# Mutating a minibinder against a Cellulosimicrobium protein

The target is a fibronectin type III domain-containing protein from Cellulosimicrobium.

Target sequence: QLKVLGKPEAPATPQVLEVRSKTVVLTWDPPNNNGADITGYTVRSQNGYEKACGTTTCTLDGLTNNVEYTFTVYATNAVGDGPASPASAVARPDEKPDPPAAPTLEFGDTSLT

Starting minibinder: SNALVDRVRVRVFDEDETLLLKEETFEGVDIKKPLTVRVDDSKVEDVDVDKVVAITEVIKLNGRSYPWRDTAEEMEIIRN

Computed backbone of the complex, before any changes:
Amino acid sequence: QLKVLGKPEAPATPQVLEVRSKTVVLTWDPPNNNGADITGYTVRSQNGYEKACGTTTCTLDGLTNNVEYTFTVYATNAVGDGPASPASAVARPDEKPDPPAAPTLEFGDTSLT
Amino acid sequence: SNALVDRVRVRVFDEDETLLLKEETFEGVDIKKPLTVRVDDSKVEDVDVDKVVAITEVIKLNGRSYPWRDTAEEMEIIRN
């Protein structure tokens, strides 16, 4: 029986798994491949960032701190590139803060404020 | 840098970090200045206050938190 191959379907909305300095970790479920194995994924942001990812969990590095990002993902097979997913939740990478000062602890009868 | 700090949460524990003695959340603070946490004497009747531990969490506007641990020797302790 003849089987017709197609480009992959759009992935479902990718999920933001982790946000850290200049970095977002994004994850998604593999979409329907329409008969040909998925060979990779491409992540894009609303501001032109792009990264090729070999699996469904991908570390997006080289981002700019304090910039809000949303991401879409599309899958590729031998037929071609499928449509992009809906956009992820907003992620804002940010740098680790400086260490805070150690607190001061005051023990006593707090009812006497 | 300290940009985009949303809040700071300080939790004070006994030596073993199993008993929470006080939790207090601060907004609009300078994290480079010590935050004062007041613990009622009733919470420490069976606790060696010279061995307490504080966990300070700096929580950024993106929701990520960063914890720091301070032992009693690293803190100023005031007994009233």

All structures and binding outcomes here are computed predictions, and none comes from an experiment.

## Binder loops and the contact with target Asp94

The first variant changes binder Leu4 to Ile, in a loop where leucine rests against target Asn66 and Asp94. It ranks far lower than the starting design. The model cannot place it reliably on the target, so no contacts are available to explain the drop.

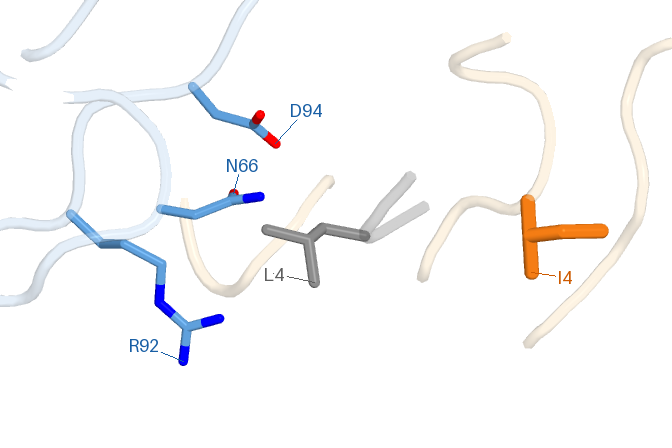
Leu4 to Ile near target Asn66, Arg92 and Asp94, with the old side chain gray, the new one orange and target residues blue. The close-ups each come from a single predicted structure, whose polar contacts are dashed; the discussion ignores those that don't recur across predictions.

Val49 to Ile enlarges a binder loop residue that touches target Phe107. The rank holds about level, and the starting design stays the current lead. Isoleucine meets the same ring, which suggests that valine already supplies enough nonpolar surface.

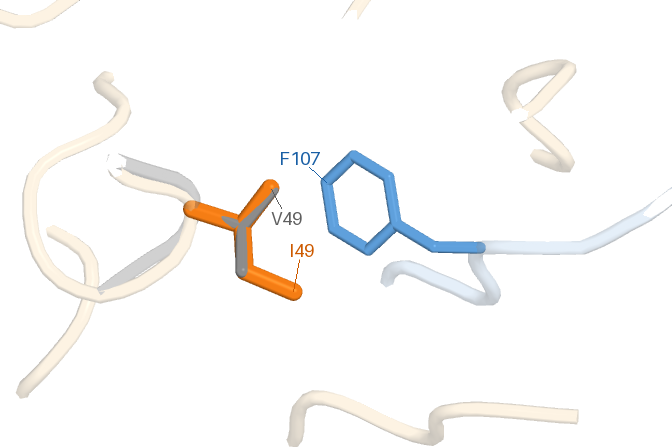
Val49 to Ile beside target Phe107.

On the binder's fourth strand, Lys60 to Gln replaces a residue that forms a salt bridge with target Asp94, hydrogen-bonds to the Glu95 backbone and lies against Pro97. This variant ranks higher and becomes the current lead. Glutamine keeps the Glu95 and Pro97 contacts while hydrogen-bonding to Asp94 and nestling against it. Binder Ser1 also gains contacts along target Lys96 to Asp98, although binder Ala54 and Trp68 lose some packing. A shorter, neutral amide may fit this spot more closely than lysine.

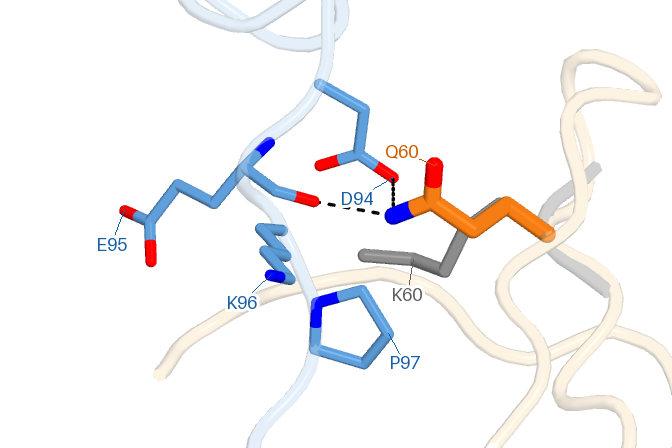
Lys60 to Gln with target Asp94, Glu95, Lys96 and Pro97.

Leu4 to Ile returns, now with Gln60 present and the leucine touching target Asn66 while its backbone hydrogen-bonds to Asp94. The variant ranks alongside the current lead and is not kept. Isoleucine preserves both interactions, so the earlier drop seems to depend on the surrounding design.

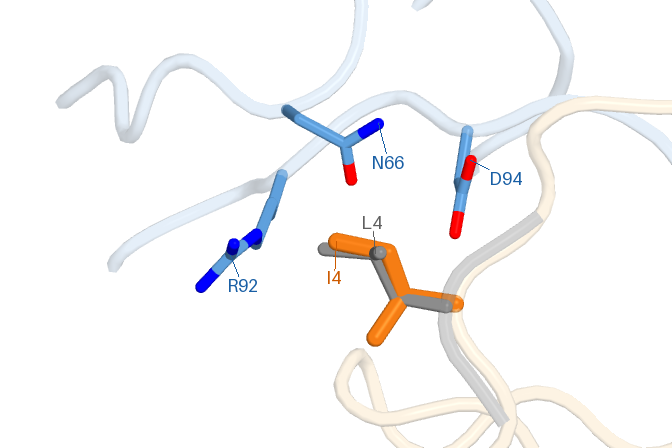
Leu4 to Ile in the Gln60 design, near target Asn66, Arg92 and Asp94.

## Along the target's proline-rich loop and the strand beyond

Val37 to Leu alters the binder's third strand, where the valine's backbone pairs with target Thr104 and Glu106. The ranking hardly moves. Leucine keeps the pairing and reaches target Leu105, but that extra contact apparently adds little, and Val37 stays.

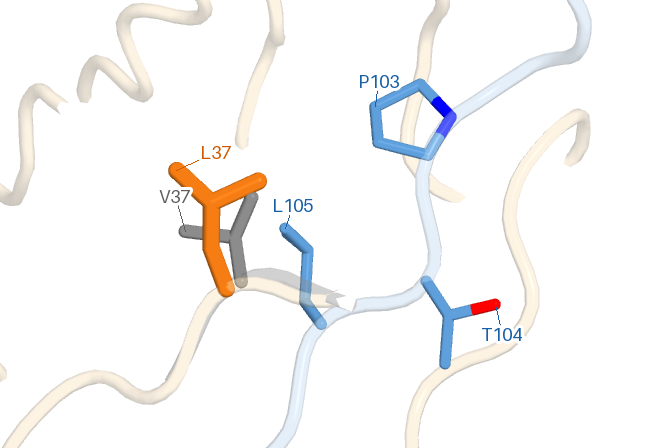
Val37 to Leu beside target Pro103, Thr104 and Leu105.

Lys32 to Ser shortens a binder loop residue that only grazes target Asp98 and Ala101. This variant also ranks level and is set aside. Serine just brushes Ala101, and the position is probably too peripheral for the lost charge to matter.

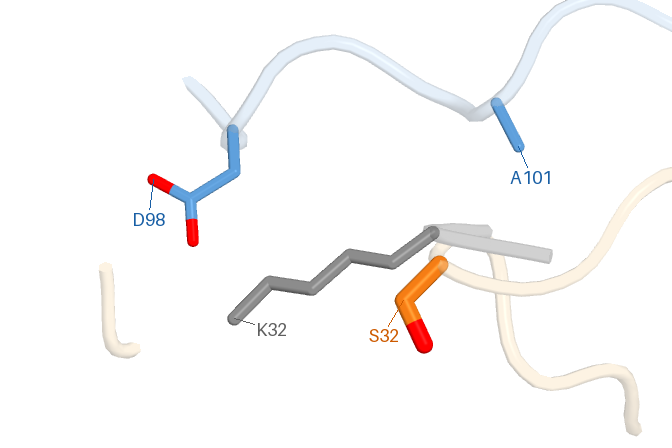
Lys32 to Ser near target Asp98 and Ala101.

Binder Tyr66, on the fifth strand, lies against target Lys96 and Pro97, and the next mutation is Tyr66 to Pro. The result ranks far lower, with no dependable arrangement of the complex. Proline removes the aromatic surface and the backbone NH, so lost packing and a distorted strand are both plausible causes.

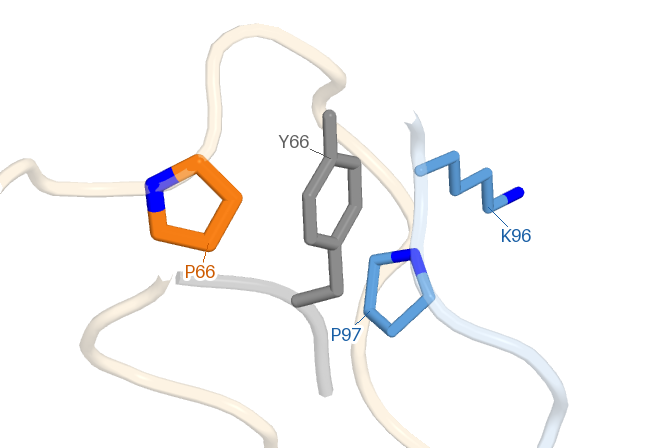
Tyr66 to Pro beside target Lys96 and Pro97.

Ala3 to Arg puts a long, charged side chain where the binder's N-terminal loop meets target Glu95 and Pro97. It ranks lower than the current lead. Despite the nearby acids, arginine makes no lasting contact with the target. Binder Ser1 loses its contacts along Lys96 to Asp98, while binder Asn2 takes up Asp98. A small residue likely lets this loop sit closer.

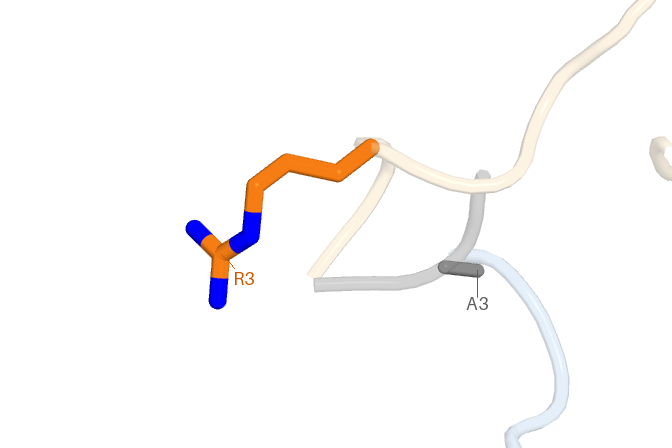
Ala3 to Arg, with no target residue near enough to show.

Asp41 to His changes a binder loop residue that touches and hydrogen-bonds to target Gly108. The rank is essentially unchanged, so Asp41 remains. Histidine gives up a hydrogen bond, keeps the backbone pairing and adds contact with target Asp109. That pairing may matter more than the side chain.

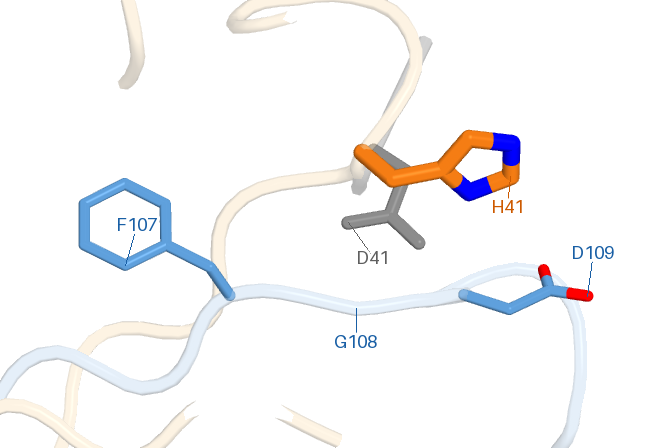
Asp41 to His with target Phe107, Gly108 and Asp109.

## Around target Glu18 and Arg92

On the binder's fifth strand, Arg64 to Phe removes a salt bridge with target Glu18 and a hydrogen bond to the Val19 backbone. The variant ranks far higher and takes over as the current lead, carrying Gln60 with it. The ring lies across target Leu17, Glu18 and Val19. Binder Ser65 and Tyr66 now engage target Arg20, while binder Leu4 and Asn62 lose packing against Asn66 and Arg92, respectively. Covering this partly nonpolar strand is probably worth more than an exposed salt bridge, which competes with water.

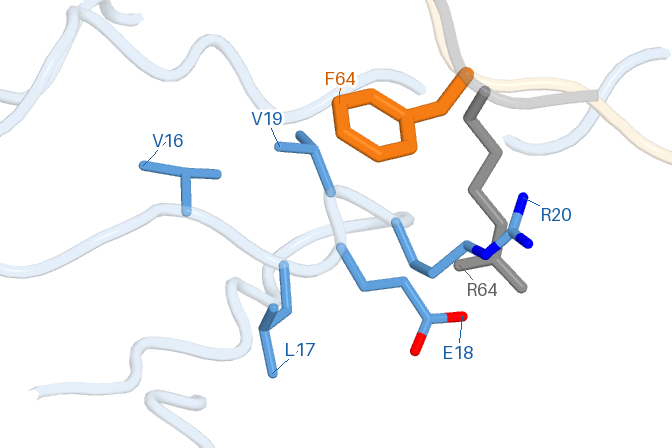
Arg64 to Phe beside the target stretch from Val16 to Arg20.

Asn62 to Phe brings another ring to a nearby binder loop, where asparagine hydrogen-bonds to the backbone of target Arg92. This one ranks far lower. Phenylalanine touches target Val90 and Arg92, but the hydrogen bond is gone, and binder Ser1 loses contact with target Glu95, Lys96 and Pro97. The loop appears to need its small polar residue more than added packing.

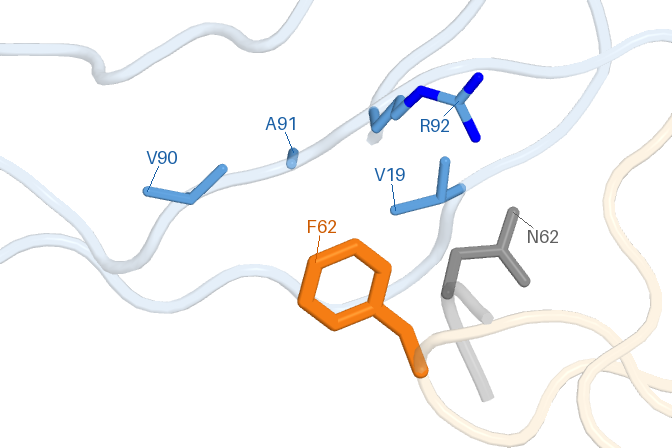
Asn62 to Phe with target Val19, Val90, Ala91 and Arg92.

## The paired strands and the binder's central sheet

Val37 to Arg revisits the binder position whose backbone pairs with target Thr104 and Glu106. The variant ranks lower. Arginine keeps the pairing and reaches Leu105, as leucine did, but binder Val44 leaves target Phe107 and Ser1 loses its bond to Glu95. Since leucine was tolerated, the likely trouble is arginine's charge or length in nonpolar surroundings.

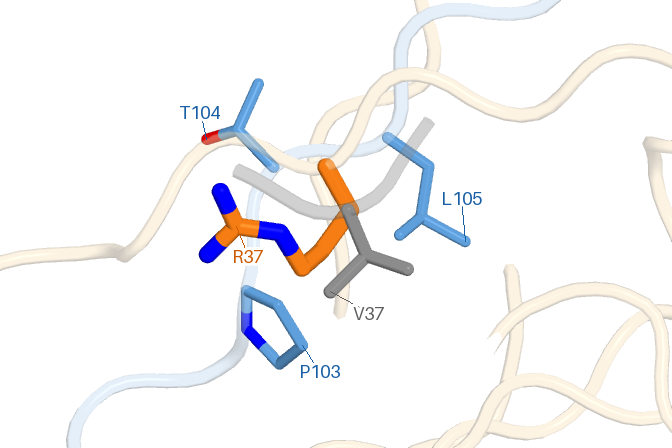
Val37 to Arg beside target Pro103, Thr104 and Leu105.

Binder Glu76 sits in a loop, touching target Thr104 and pairing with the Leu105 backbone. With Glu76 to Trp, the design ranks far lower. Both interactions survive, so the local contacts do not explain the result, although binder Ser1 again lets go of target Glu95, Lys96 and Pro97.

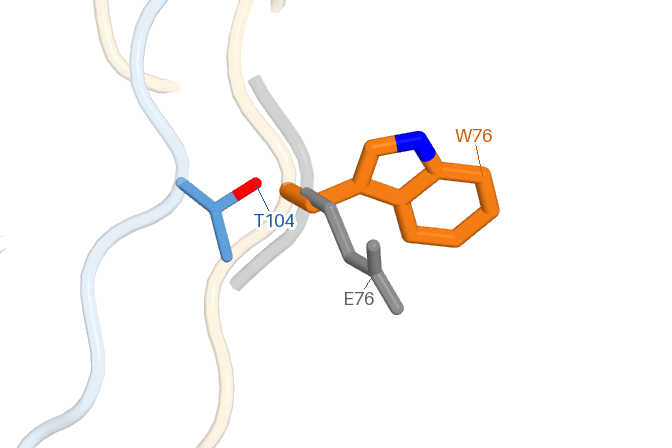
Glu76 to Trp beside target Thr104.

Val58 to Lys changes a residue on the binder's fourth strand that nestles against target Pro97 and Pro100. The variant ranks far below the current lead. Lysine finds no stable partner on the target, and the binder's N-terminus rearranges. The proline rings likely favor a compact hydrophobic neighbor over a flexible, charged one.

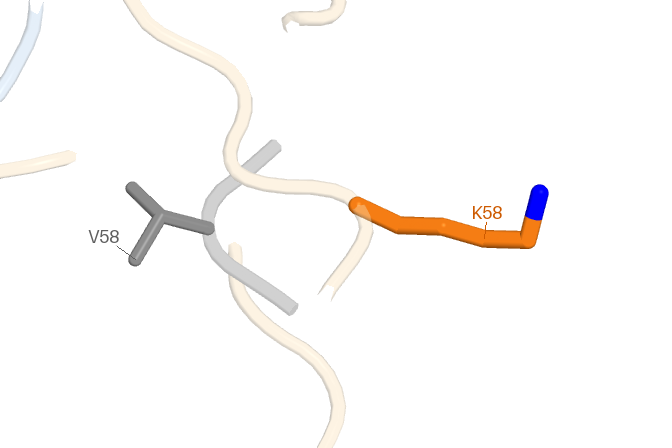
Val58 to Lys, with no target residue within drawing range.

Ser65 to Pro alters a residue on the binder's fifth strand whose backbone hydrogen-bonds to target Arg20. It ranks far lower, and the model settles on no reliable binding position. Proline's constrained backbone may disrupt the strand that carries Phe64 and Tyr66.

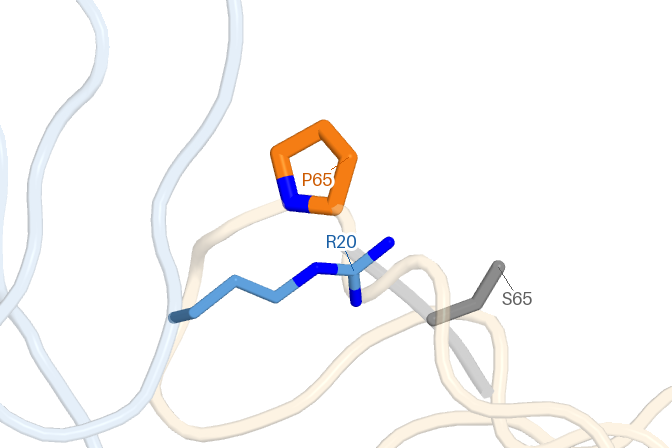
Ser65 to Pro near target Arg20.

Ser65 to Asn places a larger polar side chain at that same Arg20 contact. This too ranks far lower. Asparagine makes no consistent target contact, and binder Ser1 loses its hold on target Glu95, Lys96 and Pro97. Both proline and asparagine tend to suit strands less well than serine, so the local backbone shape may be what matters.

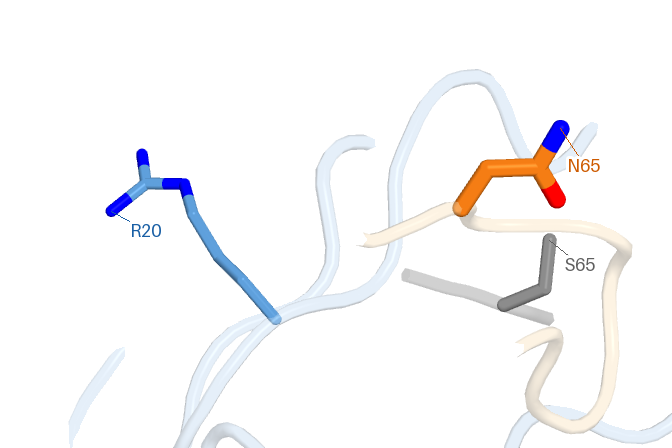
Ser65 to Asn near target Arg20.

## What the predictions favor

The best design carries Lys60 to Gln and Arg64 to Phe. It ranks far higher than the start, and its predicted interface is confident.

Final minibinder: SNALVDRVRVRVFDEDETLLLKEETFEGVDIKKPLTVRVDDSKVEDVDVDKVVAITEVIQLNGFSYPWRDTAEEMEIIRN

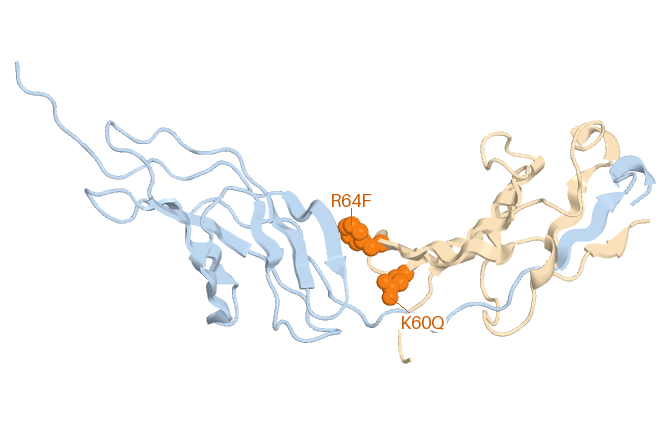
The final complex, with the target pale blue, the binder pale orange and the changed side chains as orange spheres.

The modelled interface rests on backbone pairing with target Thr104 to Gly108, through binder Leu35, Val37, Val39 and Asp41 on one side and Glu76, Ile78 and Asn80 on the other. Nonpolar side chains accompany it: binder Val39, Val44, Val49, Val52 and Ile77 surround target Phe107, while Val58, Tyr66 and Trp68 cover the proline-rich loop. Many of these positions are untested.

The predictions favor an aromatic ring at binder position 64 over target Leu17 to Val19, and a neutral amide at 60 beside target Asp94. They also favor keeping the binder's small Ala3, polar Asn62, compact Val58 and Ser65. Binder positions 32, 41 and 49 tolerate the changes tried, without gain. The predictions argue against long positive side chains at binder positions 3, 37 and 58, large aromatics at 62 and 76, proline at 65 or 66, and asparagine at 65.